# Mutating a nanobody against a glutaredoxin domain-containing protein

The target is a glutaredoxin domain-containing protein from Gammaproteobacteria.

Target sequence: MSIIRFILGRIILILNQLTLPKPVARTAEQQIQINQLTQQLSLYEMLACPYCVKVRREFFRLGLNITTVDVKKNPAEMDRLVQHGGKFQVPCLKIVAQDDTIWLYESEQIIQHVHALLET

Starting nanobody, numbered sequentially along the chain: QVQLQESGGGLVQPGGSLRLSCAASGRTSSPYVAGWFRQAPGKGREFVASILSPSDVTDYTDSVKGRFTISRDNAKNTMYLQMNNLKPEDTATYYCARGKTSFGRGGDEYVDHWGQGTQVTVSS

Backbone model:
């Protein structure tokens, strides 16, 4: 890891923390319902990846409690992403259901997916 | 497991429209990625459009954006591709596809199930 990449990553994380959007306000009952909608989702990511930050900011704005998986910290999960998702690329949303698992790549597609879930 | 059958192909003049259908049989439960690929003679299959079930998130290759619309009817287990303002370069065999990963990575490597194909010819 180059020193330049490390410094840029720290800057991204600091700016993200200082500029967090205001999340949607909900009652506790509404939040429990939202959490049920998202309980089978996992975001495969790297903490300082700009596209991952973009997705996490939208999740925060929407008040979503989605599990994150840092593939740099979890080599076994990095292997799972490549083997089942098909390529080493983050962000990727793992969507688990009764019969199957879907690996949805691309930050814009991931954001559209969670917006659609909230409209149901 | 899942079987896919395309229909709706044909010969059309430039500027015309066609609607392709892909009927699915077997297990049709969500979630899945479904979409369309096309293959012109002498070329590889290329991605055209996809839709995610159940959220209906769509994706399109750049050359068809604004002209093609993918949709699905869950009650009929059928996916559609509405193709408007057709051009000669859209001439190809169109295949419907199902998989478990976003198709927007290029190529057909991660498709689990293919249809048989339906021919679309755009010619004056």
């Amino acid at each position: 890891m180059s020193i330049i990449r490390f410094i840029l990553g720290r800057i991204i994380l600091i700016l993200n923390q200082l500029t967090l959007p205001k999340p949607v306000a909900r009652t506790a009952e509404q939040q429990i319902q939202i959490n049920q909608l998202t309980q089978q989702l996992s975001l495969y990511e790297m903490l300082a990846c700009p596209y991952c930050v973009k997705v996490r900011r939208e999740f925060f704005r929407l008040g979503l409690n989605i599990t994150t998986v840092d593939v740099k910290k979890n080599p076994a999960e990095m292997d799972r992403l490549v083997q089942h998702g098909g390529k080493f690329q983050v962000p990727c949303l793992k969507i688990v259901a009764q019969d199957d698992t879907i690996w949805l790549y691309e930050s814009e597609q991931i954001i559209q997916h969670v917006h659609a879930l909230l409209e149901t | 497991q899942v079987q896919l059958q395309e229909s709706g192909g044909g010969l059309v003049q430039p500027g015309g429209s066609l609607r392709l259908s892909c009927a699915a049989s077997g297990r049709t439960s969500s979630p899945y990625v479904a979409g369309w690929f096309r293959q012109a003679p002498g070329k590889g299959r290329e991605f055209v459009a996809s839709i995610l079930s159940p959220s209906d998130v769509t994706d399109y290759t750049d050359s068809v954006k604004g002209r093609f619309t993918i949709s699905r009817d869950n009650a009929k287990n059928t996916m559609y591709l509405q193709m408007n303002n057709l051009k000669p370069e859209d001439t190809a065999t169109y295949y419907c596809a199902r998989g478990k990963t976003s198709f927007g990575r290029g190529g057909d490597e991660y498709v689990d199930h293919w249809g048989q194909g339906t021919q679309v010819t755009v010619s004056s």

All structures and binding outcomes here are computed predictions, not measurements.

## 1. Val57 to Ile

The binder's Val57, in CDR2, rests against Gln109, Gln112 and His113 on a target helix. With Ile in its place, the candidate is inferior by the score, and the starting design remains the parent. The complex cannot be modelled reliably, so there are no contacts to explain why one extra carbon matters.

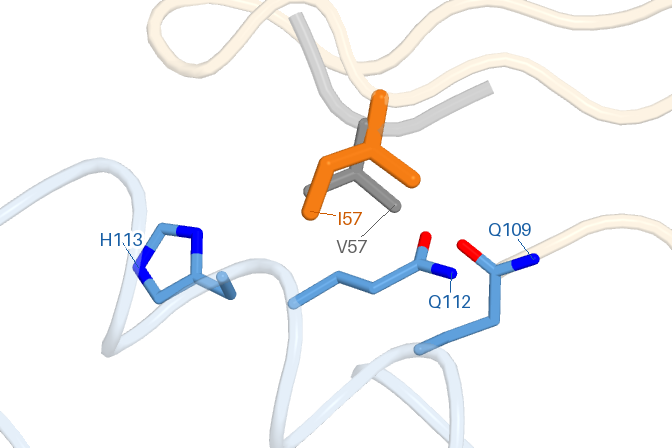
Val57 to Ile beside Gln109, Gln112 and His113, with the old side chain gray, the new one orange and target residues blue. Only one of the repeated predictions is pictured each time, with dashes for its possible hydrogen bonds; only those that persist from model to model count as bonds in the text.

## 2. Ser55 to Thr

Ser55, also in CDR2, lies against the target's His113 and hydrogen-bonds to it. The Thr candidate is expected to be a stronger binder and becomes the parent. Thr keeps both interactions and also reaches the target's Ala116 and Leu117. Its added methyl group probably covers this nonpolar patch while the hydroxyl still serves the histidine.

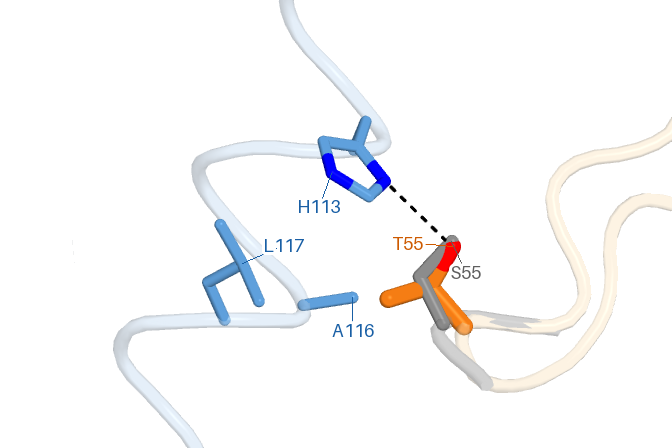
Ser55 to Thr with the target's His113, Ala116 and Leu117.

## 3. Thr55 to Tyr

Tyr replaces the Thr that bonds to the target's His113 and touches Ala116 and Leu117. By the score this is inferior, so Thr stays. Tyr extends to the target's Thr120 but gives up the hydrogen bond, and the binder's Leu52 shifts from His113 to the target's Ile102. The ring seems too long to preserve the fit around the histidine.

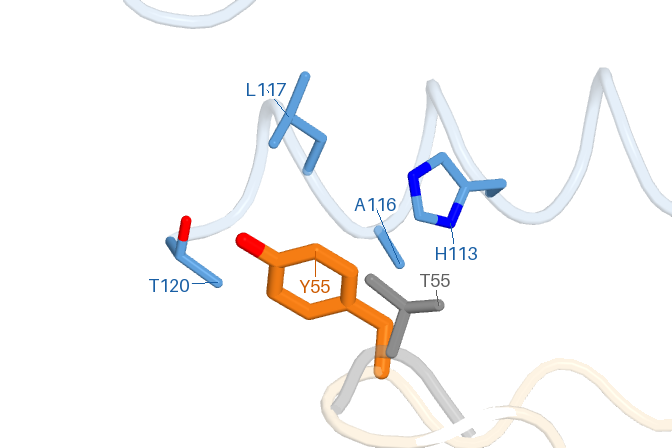
Thr55 to Tyr with the target's His113, Ala116, Leu117 and Thr120.

## 4. Gly104 to Pro

The binder's Gly104, in CDR3, only grazes the target's Lys87. Mutation to Pro leaves the score about level and is not kept. Pro makes no lasting contact, suggesting that this position contributes little and tolerates a stiffer backbone.

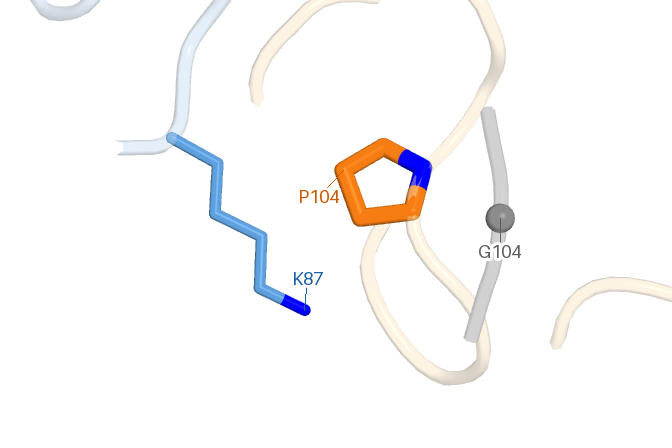
Gly104 to Pro near the target's Lys87.

## 5. Thr55 to Asn

Here an amide replaces the hydroxyl and methyl with which Thr55 engages the target's His113, Ala116 and Leu117. A weaker binder is expected, and the parent stands. Asn still bonds to His113 but packs only against Ala116, and the binder's Leu52 again leaves the histidine. New contacts elsewhere, with the target's Ile102 and Lys87, do not compensate. The hydrogen bond apparently needs nonpolar packing alongside it.

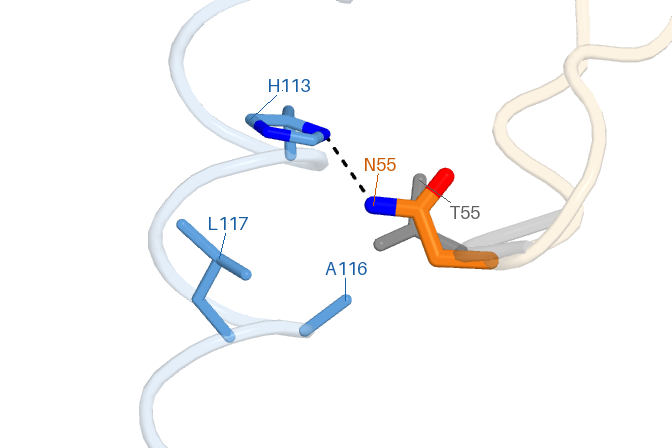
Thr55 to Asn with the target's His113, Ala116 and Leu117.

## 6. Thr58 to Val

Thr58 of CDR2 hydrogen-bonds through its backbone to the target's Gln109. The Val candidate is comparable by the score and is set aside. Val merely brushes Gln109, while the binder's Arg27 gains a salt bridge to the target's Asp100. These changes may cancel, or neither may matter much.

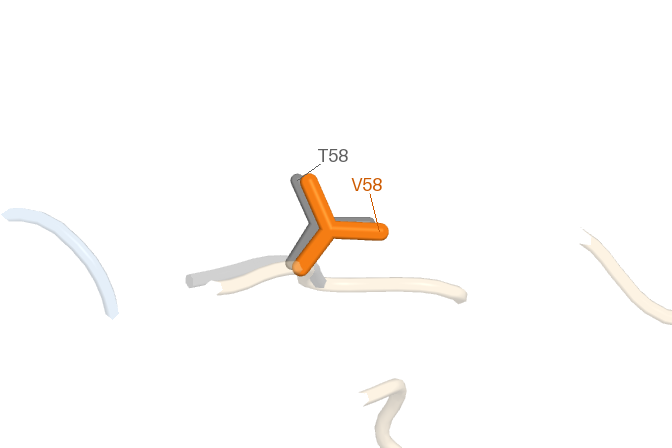
Close-up of Thr58 to Val.

## 7. Ser102 to Ala and Tyr110 to Thr

In CDR3, Ser102 pairs backbone to backbone with the target's Trp103, bonds to the backbone of Tyr105 and packs against that residue. The binder's Tyr110 lies on the target's Gly86. Changing them to Ala and Thr gives a far inferior score, and both mutations are discarded. No dependable model of the complex emerges. Losing the serine hydroxyl is a plausible cause, but this candidate cannot separate the two mutations.

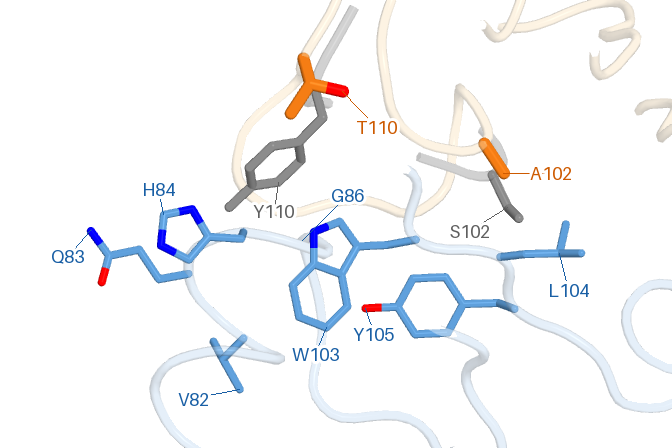
Ser102 to Ala and Tyr110 to Thr, with target residues including His84, Gly86, Trp103 and Tyr105.

## 8. Leu52 to Met and Val57 to Ile

Leu52 of CDR2 sits against the target's Leu104 and His113, and Val57 against Gln109, Gln112 and His113. The candidate with Met52 and Ile57 is expected to be a much weaker binder, leaving the parent in place. Its binding position is uncertain. Two longer side chains might crowd the histidine, but Met's share of the loss is unknown.

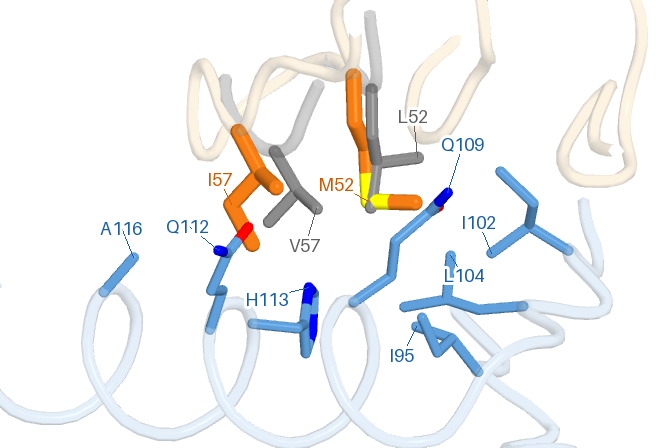
Leu52 to Met and Val57 to Ile, with target residues including Leu104, Gln109, Gln112 and His113.

## 9. Pro31 to Ala and Val57 to Ile

Pro31 in CDR1 touches the target's Ala97 and Ile102, while Val57 meets Gln109, Gln112 and His113. With Ala31 and Ile57, the candidate is superior by the score, and both mutations pass into the new parent.

Ile57 keeps the partners Val had. Ala31 makes only light contact, but the neighbouring Ser29 and Ser30 now hydrogen-bond to the target's Asp99. Removing the proline ring may free CDR1 to reach that acidic loop. Ile57 was unfavorable without Ala31, so its effect appears to depend on context; Ala31 is never tested alone.

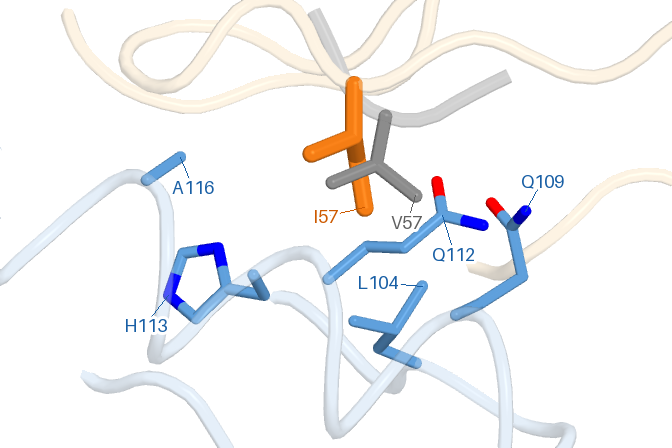
Val57 to Ile with the target's Leu104, Gln109, Gln112, His113 and Ala116.

## 10. Tyr110 to Asn

Asn replaces the binder's Tyr110, which leans on the target's Gly86. Predicted binding is essentially unchanged, and Tyr is retained. Asn only skims the target's Gly85 and Gly86, while the binder's Thr101 trades its hydrogen bond to Gly85 for packing. The aromatic ring seems dispensable here.

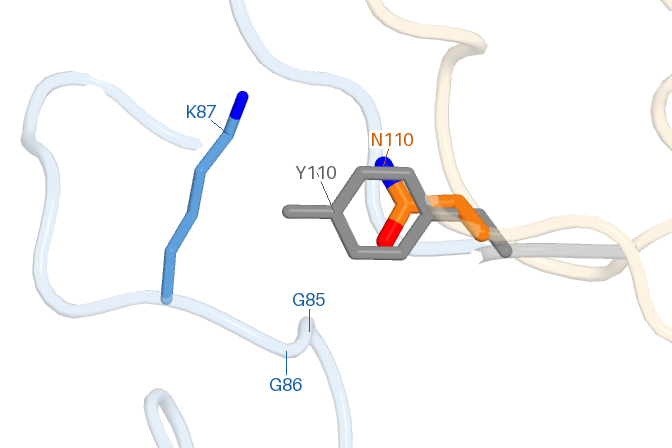
Tyr110 to Asn near the target's Gly85, Gly86 and Lys87.

## 11. Pro54 to Ile

Pro54 in CDR2 has no consistent contact with the target. Mutating it to Ile yields what is expected to be a stronger binder, which takes over as parent. Ile54 packs against the target's Ile95 and His113, and the binder's Leu52 gains contact with the target's Ile102. The branched hydrocarbon probably fills unused space between strand and helix, burying more nonpolar surface.

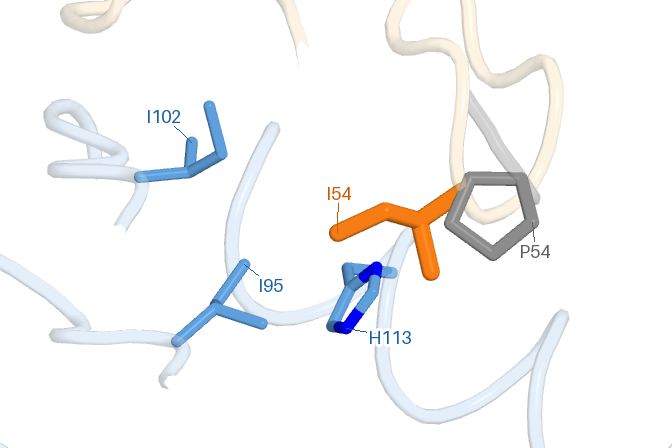
Pro54 to Ile with the target's Ile95, Ile102 and His113.

## 12. Ile54 to Pro and Tyr110 to Asp

Ile54, which touches the target's Ile95 and His113, reverts to Pro. Asp replaces Tyr110, which in this parent bonds to the backbone of the target's Gly86 and rests on Gly86 and Lys87. The result is far inferior by the score, and neither mutation is kept. Both new residues hardly reach the target, Ser30 loses its bonds to the target's Asp99, and Leu52 leaves His113. Undoing the Ile54 packing probably explains part of the drop; the charge at 110 may add to it.

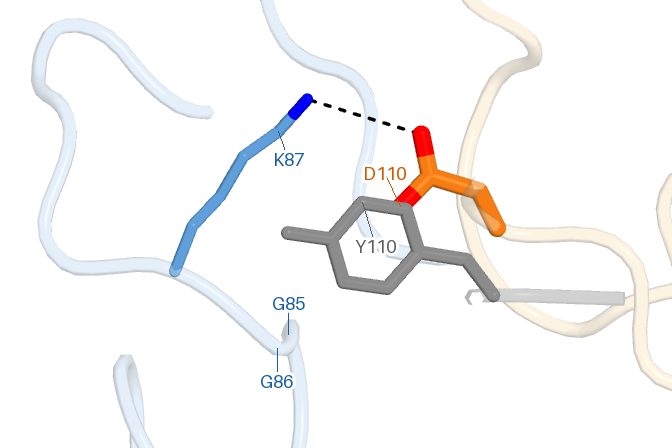
Tyr110 to Asp near the target's Gly85, Gly86 and Lys87.

## 13. Ser30 to Arg

Ser30 in CDR1 bonds to the target's Asp99 through both backbone and side chain. With Arg, the score is much the same, and the parent is unchanged. Arg lies against the target's Gln98 and forms no salt bridge, despite the nearby aspartates. The serine's bonds therefore appear replaceable.

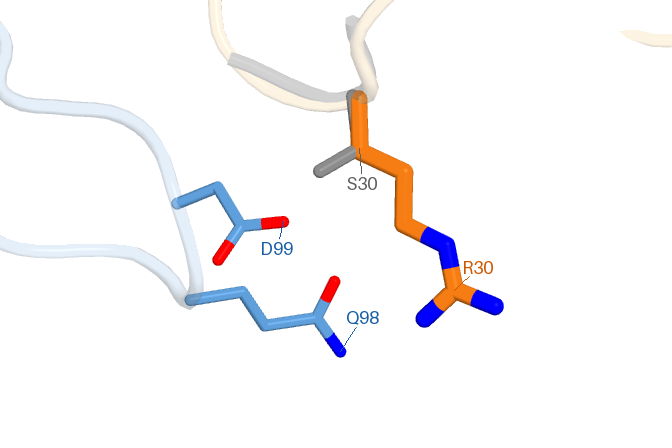
Ser30 to Arg with the target's Gln98 and Asp99.

## 14. Thr55 to Arg

Thr55, still bonded to the target's His113 and touching Ala116 and Leu117, becomes Arg. This candidate is expected to be a much weaker binder and is dropped. Arg keeps Ala116 and Leu117 and bonds to the target's Thr120, but abandons His113. The binder's Leu52 also loses the histidine, as it does with Tyr or Asn at 55, and Thr58 loses its bond to the target's Gln109. Larger residues here seem to unsettle CDR2 on the helix.

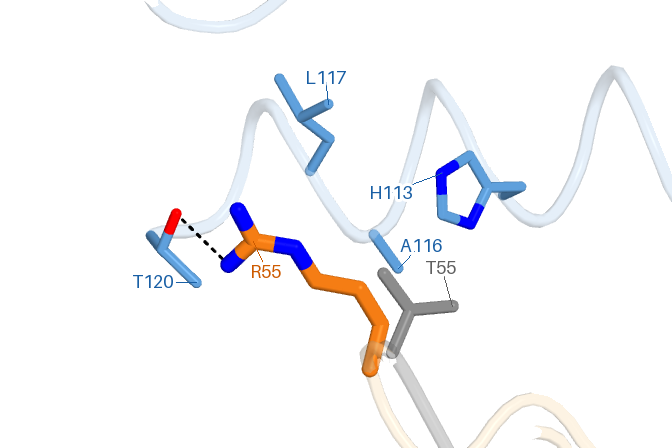
Thr55 to Arg with the target's His113, Ala116, Leu117 and Thr120.

## 15. Tyr110 to Thr

Thr alone now replaces Tyr110, the binder's contact with the target's Gly86 and Lys87. The score hardly moves, and Tyr stays. Thr just brushes the target's Gly85, again suggesting that these loop contacts are optional. This points to Ala102 as the likelier problem in candidate 7, although the parent differs.

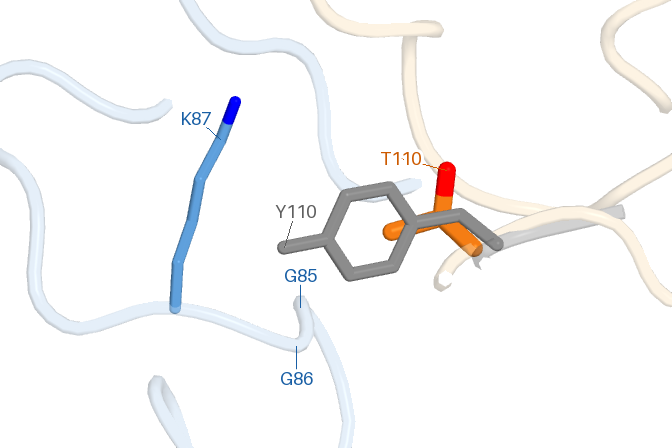
Tyr110 to Thr near the target's Gly85, Gly86 and Lys87.

## 16. Ser29 to Met and Ser102 to Leu

The binder's Ser29 bonds to the target's Asp99, while Ser102 bonds to the backbones of the target's Trp103 and Tyr105 and touches Leu104. With Met29 and Leu102, much weaker binding is expected, so the parent is retained. Met scarcely contacts the target, and Ser30 also loses Asp99. Leu packs against the target's Leu104 and Gln109 but makes neither of the serine's bonds. Nonpolar bulk seems a poor substitute for these hydrogen bonds, though neither mutation is isolated.

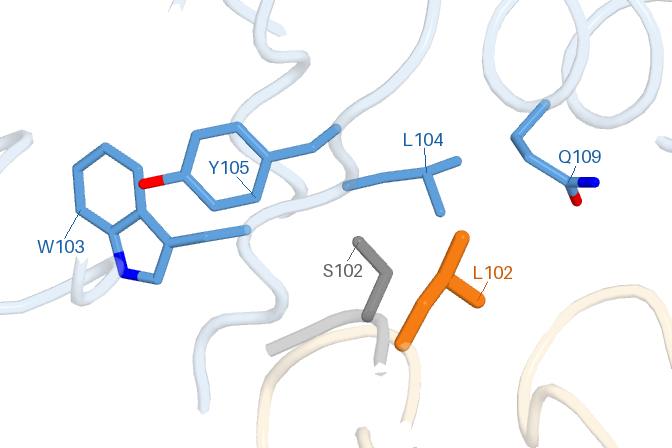
Ser102 to Leu with the target's Trp103, Leu104, Tyr105 and Gln109.

## What the target wants from a binder

The best design is candidate 11, carrying Pro31 to Ala, Pro54 to Ile, Ser55 to Thr and Val57 to Ile. It is far superior to the start by the score, and its interface is modelled with confidence.

Final sequence: QVQLQESGGGLVQPGGSLRLSCAASGRTSSAYVAGWFRQAPGKGREFVASILSITDITDYTDSVKGRFTISRDNAKNTMYLQMNNLKPEDTATYYCARGKTSFGRGGDEYVDHWGQGTQVTVSS

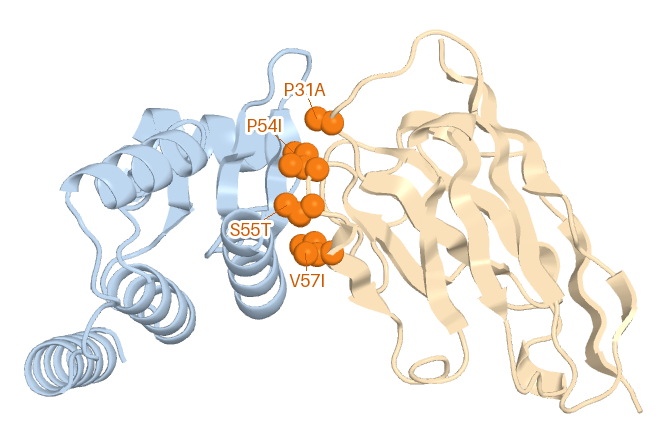
The final complex, with the target pale blue, the binder pale orange and side chains that differ from the start as orange spheres.

The predictions favor a CDR2 fitted closely around the target's His113. Leu52 and Ile54 supply branched nonpolar side chains that also reach the target's Ile102 and Ile95. Position 55 does best with Thr, which combines a hydrogen bond with compact packing; Tyr, Asn and Arg are disfavored. Ile57 is favored only in company with Ala31.

In CDR3, the binder's Lys100 and Ser102 pair with the backbone of the target's Trp103, and Lys100, never varied, forms a salt bridge to the target's Asp100. Keeping a small hydroxyl side chain at 102 looks prudent, since both double mutants that remove it fare much worse. In CDR1, the predictions favor Ala31 with serines able to reach the target's Asp99, although Ser30 can be replaced. Binder positions 58, 104 and 110 tolerate the single mutations tried, with no predicted gain.